Reading side-chain swaps in a nanobody against an SMI1/KNR4 protein

The target is a bacterial protein of the SMI1/KNR4 family. Its binding site combines strands, loops and a short helical stretch, with acidic side chains among hydrophobic ones.

Target sequence: MMYKLIEPEVAGSLGEETELDNSVFPPYVKKLHYEFDGWLGDDILESFPCYIVTDCLRKDLENNKFTGISFNDVTVSKSETFLDIYPNRELPKFYWLKVGGESFKDDFFITKENILAISEKVNLVLQKHNFNNADIEDLQD

Starting binder, a 115-residue nanobody: QVQLQESGGGLVQAGGSLRLSCAVSGIIFSKSVLYWYRQAPGKQRELVAIIFSKGGTLYADSAKGRFTISRDNTKNTVYLQMDNLKPEDTAVYYCNALFLTDSYWGQGTQVTVSS

Backbone model:
Amino acid sequence: MMYKLIEPEVAGSLGEETELDNSVFPPYVKKLHYEFDGWLGDDILESFPCYIVTDCLRKDLENNKFTGISFNDVTVSKSETFLDIYPNRELPKFYWLKVGGESFKDDFFITKENILAISEKVNLVLQKHNFNNADIEDLQD
Amino acid sequence: QVQLQESGGGLVQAGGSLRLSCAVSGIIFSKSVLYWYRQAPGKQRELVAIIFSKGGTLYADSAKGRFTISRDNTKNTVYLQMDNLKPEDTAVYYCNALFLTDSYWGQGTQVTVSS
């Protein structure tokens, strides 16, 4: 199975309502708050060690029954920086994309280097959505 | 231990240029959003520019067309190129990074623009 490594747009940081355990690396996150500082428009976003997706992308990922993921609620906010730059910009609904797949078996997994790996089938779906500000490369064994 | 170290400030005549650098350690630089702020005497700290992890940029109105933010992920360094400097650009310039739930600031570098 061919895989791609992707590094999505980072549009902000983990907000203060995030509950995480920093005694492990990567930190274990119990509750996710994503605070936007900007947004270049991609439908999948990162804030280490977490990922979020728009509702539109979530539905497409679920309809394709891809393995190695689940979804949860995420609290989303706009920082003062975001409001200064985009006083009238609305954000779509986002969901927490939780990645827990087995390496080289599931459609989504996290590498030992903390990089998101996706199957080629997932990549084809992402190409139908806003995915213009991510780095993408082939996964090499 | 997270560290942000600014450099490149100094005295410059109006119309001149300066390039600020900020070396960052202790975070995953390639996954971080980086900021330049400035604070003039007696004024509140204000945003100058943002650079997102993949190189997208946003600028405050005061900086548009004159300042360029950039990053070099191989050197863990963010830059601010300042052209056509004006006396009102005189300030301490700070780099800032957000990582996980925390915000990290450098000590600042003084930029002074004489008329």

All structures and binding effects here are computed, and none has been measured. Numbering runs sequentially along each chain rather than following an antibody scheme. Every swap is in the binder, mostly within its binding loops, CDR1 to CDR3, and the residues it contacts are the target's. Each variant is compared with the reference, the best design so far, which is initially the starting binder.

1. What does V33I + S53Y do? Predicted affinity is about the same, so the reference stays. In CDR1, position 33 moves from the target's Val10 to Ser13. In CDR2, Tyr53 still rests on Val10, but hydrogen-bonds to the backbone of Phe48, whereas serine bonded to that of Val10. The pair seems to trade contacts evenly.

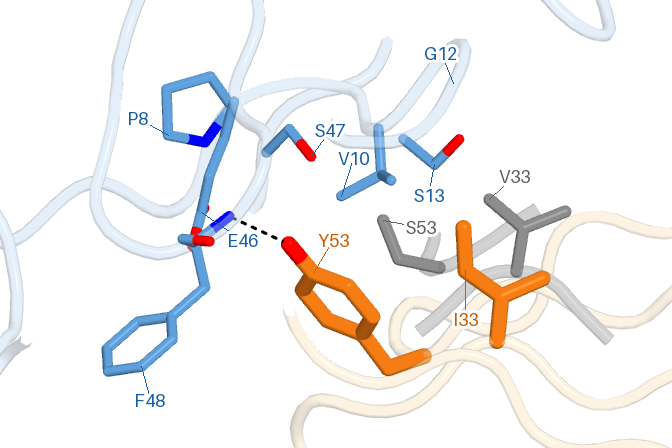
V33I + S53Y near the target's Val10, Ser13 and Phe48, with old side chains in gray, new ones in orange and target residues in blue. The close-ups each come from a single predicted structure, whose polar contacts are dashed; the text counts only contacts that most of the models share.

2. How does L58E, in CDR2, fare? Predicted affinity is higher, and this variant becomes the reference. Leucine lies against the target's Ile85 and Tyr86. Glutamate keeps both contacts and adds a hydrogen bond to Tyr86. The likely advantage is a side chain whose carbon stem can pack while its tip accepts a bond.

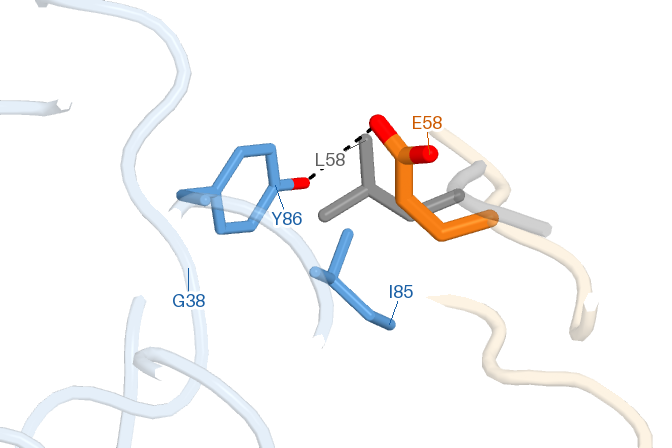
L58E beside the target's Gly38, Ile85 and Tyr86.

3. What happens with S53F? Predicted affinity is much lower, and the swap is dropped. Serine touches the target's Val10 and bonds to its backbone, while the phenylalanine variant cannot be placed reliably. Losing a hydrogen-bonding group may matter, but bulk alone is a poor explanation, since tyrosine was tolerated alongside V33I.

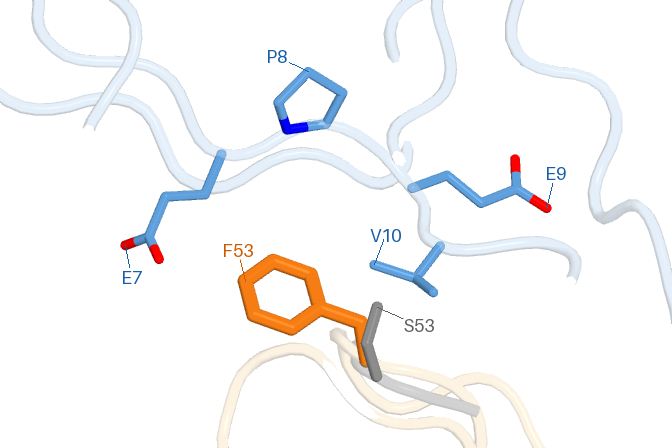
S53F with the target's Glu7, Pro8, Glu9 and Val10.

4. Where does K31P + I50L lead? It leads to much lower predicted affinity, and neither swap is kept. Lys31 in CDR1 forms salt bridges with the target's Glu7 and Glu46 and leans on Phe48, whereas proline makes no lasting contact. In CDR2, Leu50 keeps Ile85 but loses Thr81. The missing charge is a plausible cause, though the swaps are not tested separately.

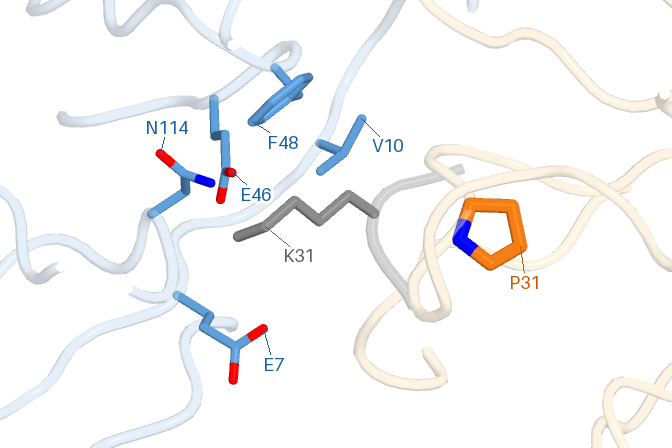
K31P near the target's Glu7, Glu46 and Phe48.

5. How does F52Y + E58L compare? Predicted affinity is lower, leaving the reference in place. In CDR2, Tyr52 exchanges the target's Asp37 for Ala11 and bonds to the backbone of Gly38. Leucine at 58 gives up the hydrogen bond to Tyr86. Undoing the gain of variant 2 could account for the decline.

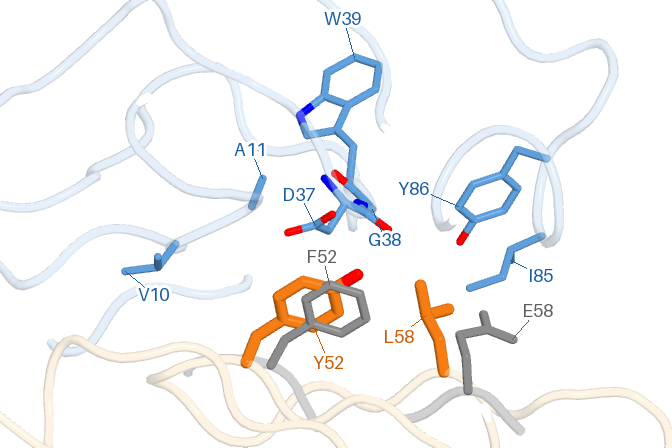
F52Y + E58L among the target's Ala11, Asp37, Gly38, Ile85 and Tyr86.

6. What follows from K54R + L100F? Predicted affinity is much higher, and both swaps enter the reference. In CDR2, Arg54 retains lysine's salt bridge to the target's Asp135, adds one to Glu7 and reaches Pro8, Asn133 and Ala134. In CDR3, Phe100 preserves leucine's backbone bond to Leu14 and its contacts with Pro27 and Phe48, while spreading onto Leu14, Leu20, Asn22 and Pro49. A broad ring appears to suit this largely hydrophobic patch, although either swap could contribute.

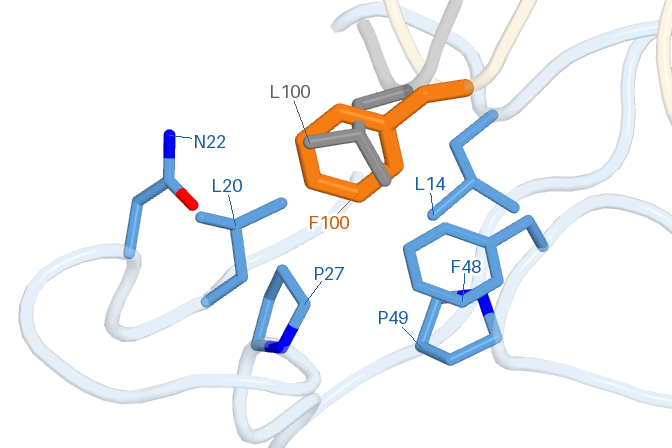
L100F with the target's Leu14, Leu20, Asn22, Pro27, Phe48 and Pro49.

7. What is the effect of S53M + L98S? The variant has much lower predicted affinity and is set aside. Met53 lies along the target's Glu7, Glu9 and Val10, bonding through its backbone to Glu9 but losing serine's bond to Val10. In CDR3, Leu98 covers Gly12, Ser13 and Asp37, whereas serine only grazes Asp37. That lost packing may be costly, but the methionine could share the blame.

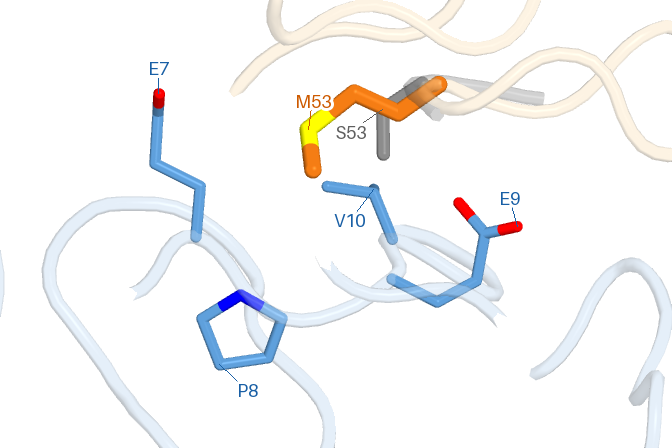
S53M alongside the target's Glu7, Pro8, Glu9 and Val10.

8. What about I28R + Y35A, both in CDR1? Predicted affinity comes out lower, so the reference stands. Ile28 rests on the target's Phe48, while arginine merely brushes Phe48, Glu113 and Asn114. Alanine cannot supply the hydrogen bond that Tyr35 makes to Asp37. Each swap removes a contact, and either might be responsible.

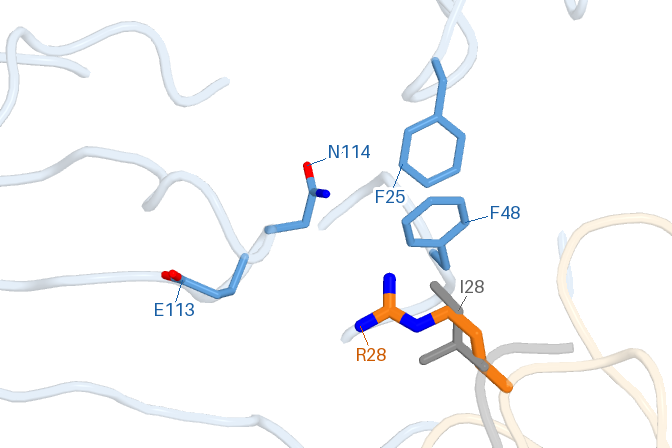
I28R near the target's Phe25, Phe48, Glu113 and Asn114.

9. What does F52Y do alone? Predicted affinity is essentially unchanged, and the swap is not adopted. The ring stays on the target's Leu40, leaves Gly38 and gains a hydrogen bond to Tyr86. Meanwhile, the binder's Glu58 loses touch with Ile85, so gains and losses may cancel.

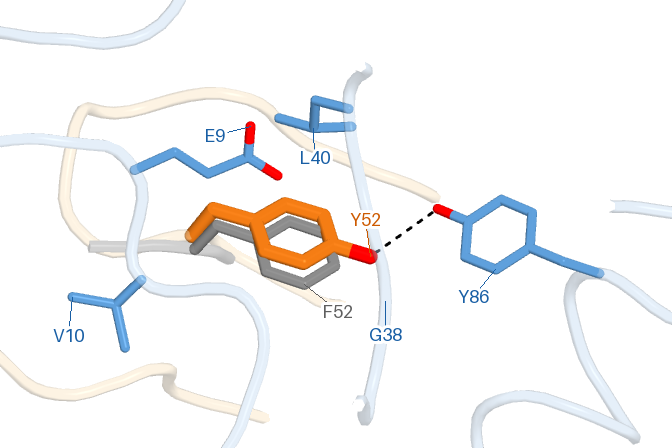
F52Y beside the target's Gly38, Leu40 and Tyr86.

10. How does S53R fare? Predicted affinity stays about level, as the binder shifts its pose, and the reference is retained. Arginine replaces serine's bond to the target's Val10 with bonds to the Glu7 and Pro8 backbone, and forms salt bridges with Glu7 and Glu46. The binder's Lys31, however, switches from Glu46 to Glu7, and its Ile28 leaves Phe48. The new charge pairs seem partly to displace existing contacts.

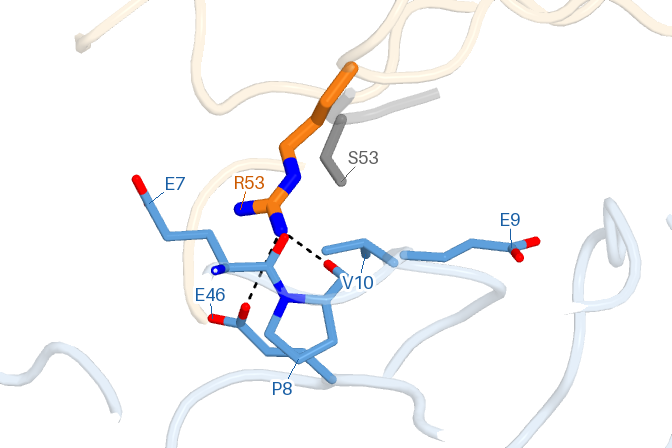
S53R with the target's Glu7, Pro8, Val10 and Glu46.

11. What comes of V33Y? Predicted affinity is much lower, and valine stays. Valine touches only the target's Val10. Tyrosine also reaches Ala11, Asp37 and Gly38, and bonds to the Gly38 backbone. These added contacts do not explain the decline, though crowding by the ring is one possibility.

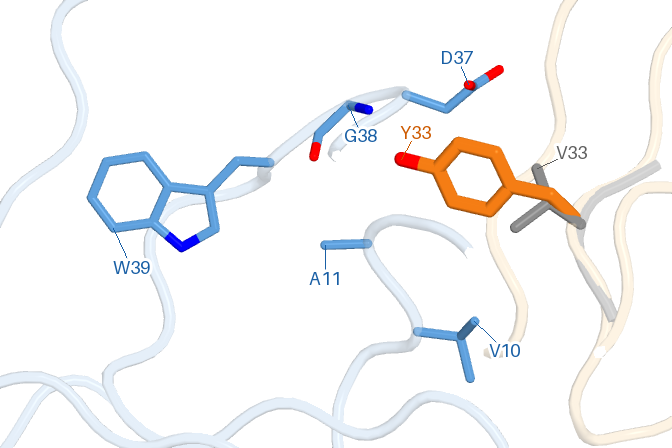
V33Y among the target's Val10, Ala11, Asp37 and Gly38.

12. Does S30G, in CDR1, change anything? Predicted affinity hardly moves, and the reference is kept. Serine only skims the target's Glu7, and glycine has no consistent contact. This side chain probably contributes little to the interface.

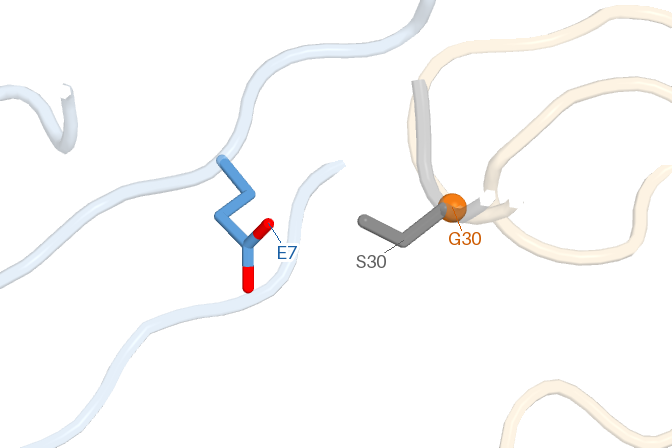
S30G near the target's Glu7.

13. What happens with F100R + T101G in CDR3? Much lower predicted affinity rules this pair out. Arg100 keeps the target's Pro27 and Phe48 and hydrogen-bonds to Asn22, but loses Leu20, Pro49 and Leu14, including the backbone bond. Gly101 also gives up most of threonine's contact with Leu14. A charged group probably suits this patch poorly, and glycine may loosen the loop.

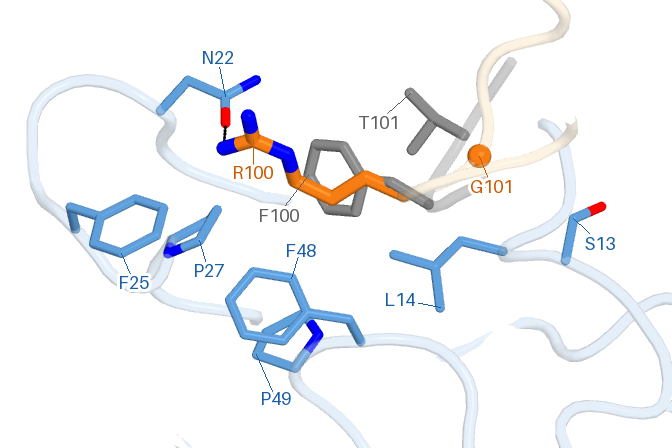
F100R + T101G beside the target's Leu14, Asn22, Pro27 and Phe48.

14. How does F52Y + F100L compare? Predicted affinity is much lower, and the variant is discarded. Tyr52 keeps the target's Gly38 and Leu40 and adds Glu9. Leu100 holds the backbone bond to Leu14, but its packing shrinks to Pro27 and Phe48. Since F52Y alone was neutral on this reference, the loss of the ring at 100 is the likely cause.

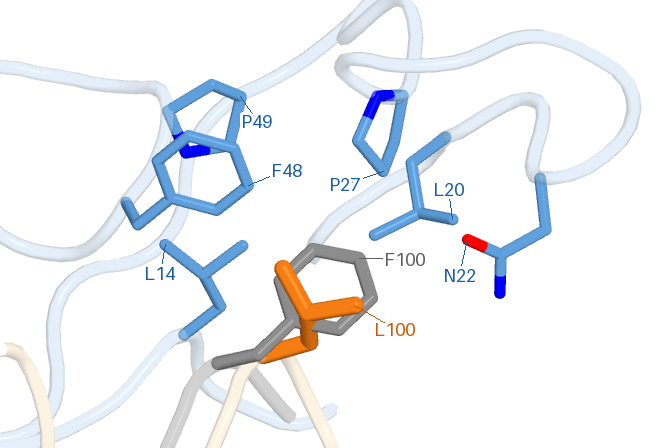
F100L with the target's Leu14, Leu20, Asn22, Pro27, Phe48 and Pro49.

15. What does Y35F + F100A bring? It brings lower predicted affinity, so the reference holds. Phe35 touches the target's Asp37 but lacks the hydroxyl to bond with it. Ala100 keeps the backbone bond to Leu14 and none of the ring's packing. Both losses could matter, yet the contacts do not explain why the drop is milder than with leucine at 100.

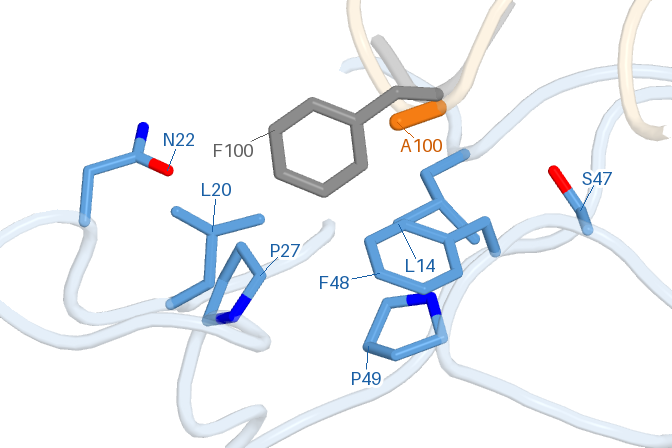
F100A facing the target's Leu14, Leu20, Pro27 and Phe48.

16. What is the result of F52Y + S53R? Predicted affinity is higher, making this variant the reference. The pose shifts, and Tyr52 moves from the target's Gly38 to Val10 while keeping Leu40. Arg53 gives up serine's bond to Val10, forms salt bridges with Glu7 and Glu46, and bonds to the Pro8 backbone. Each swap was neutral alone, so the gain appears to need both, perhaps because tyrosine suits the pose that arginine induces.

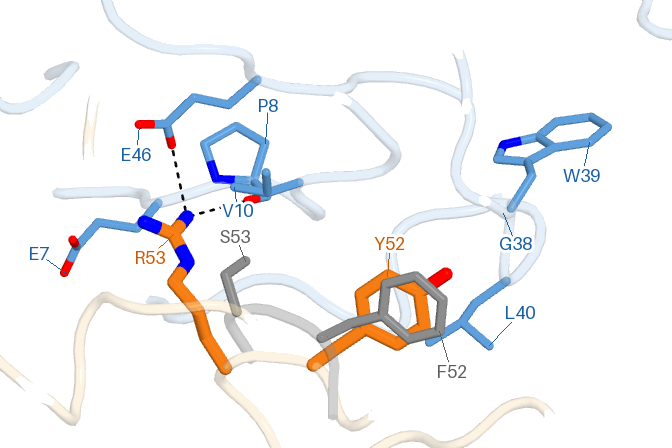
F52Y + S53R with the target's Glu7, Pro8, Val10, Leu40 and Glu46.

17. Where does E58A + Y59M, in CDR2, leave the design? Predicted affinity is much lower, and neither swap carries forward. Glu58 now touches the target's Gly38, Leu40, Ile85 and Tyr86, with hydrogen bonds to Tyr86 and the Trp39 backbone. Alanine retains only Ile85. Position 59 scarcely meets Ile85 in either form, so losing glutamate is the likelier cause.

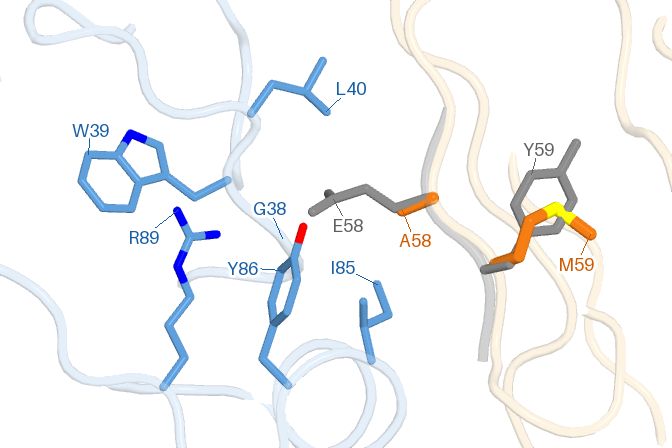
E58A + Y59M near the target's Gly38, Trp39, Leu40, Ile85 and Tyr86.

18. What does Y52I + E58Y do? The outcome is much lower predicted affinity, and the reference remains. The swaps replace the ring lying on the target's Val10 and Leu40 and the carboxylate bonded to Trp39 and Tyr86. No trustworthy binding arrangement emerges, so there are no new contacts to show which swap matters more.

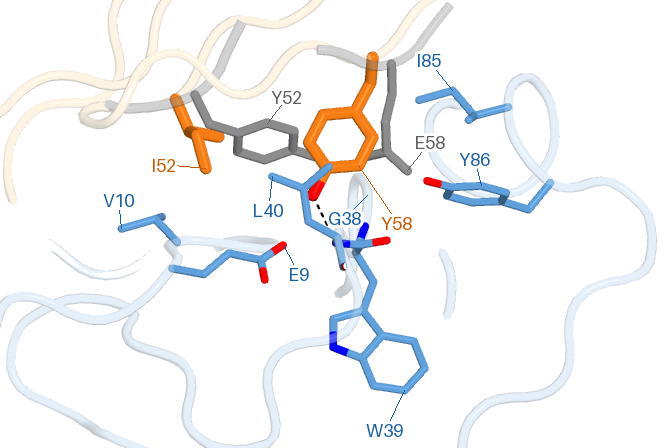
Y52I + E58Y among the target's Val10, Trp39, Leu40 and Tyr86.

The best design overall is variant 16, which carries F52Y + S53R + K54R + L58E + L100F. Its predicted affinity is much higher than the starting binder's, and its interface is modelled with confidence.

Final sequence: QVQLQESGGGLVQAGGSLRLSCAVSGIIFSKSVLYWYRQAPGKQRELVAIIYRRGGTEYADSAKGRFTISRDNTKNTVYLQMDNLKPEDTAVYYCNALFFTDSYWGQGTQVTVSS

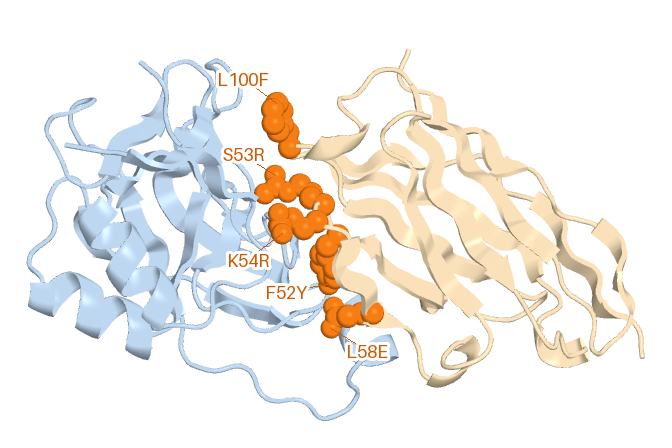
The whole final complex, with the target in pale blue, the binder in pale orange and the side chains that differ from the start as orange spheres.

The predictions favor positive charge facing the target's acidic edge: the binder's Lys31 toward Glu7, Arg53 toward Glu7 and Glu46, and Arg54 toward Asp135. Arg53 helps when paired with Tyr52, which lies on the target's Val10 and Leu40. At binder position 58, they favor glutamate, able to pack while accepting hydrogen bonds from the target's Trp39 backbone and Tyr86. At 100, they favor phenylalanine against the hydrophobic patch around the target's Phe48, which it contacts along with Phe25 in the final pose.

The binder's Tyr35, bonded to the target's Asp37, and its Ile50 and Leu98 also look worth keeping, though they were changed only alongside other swaps. The predictions argue against tyrosine at 33, phenylalanine at 53, losing the carboxylate at 58, and replacing the ring at 100 with a smaller or charged side chain.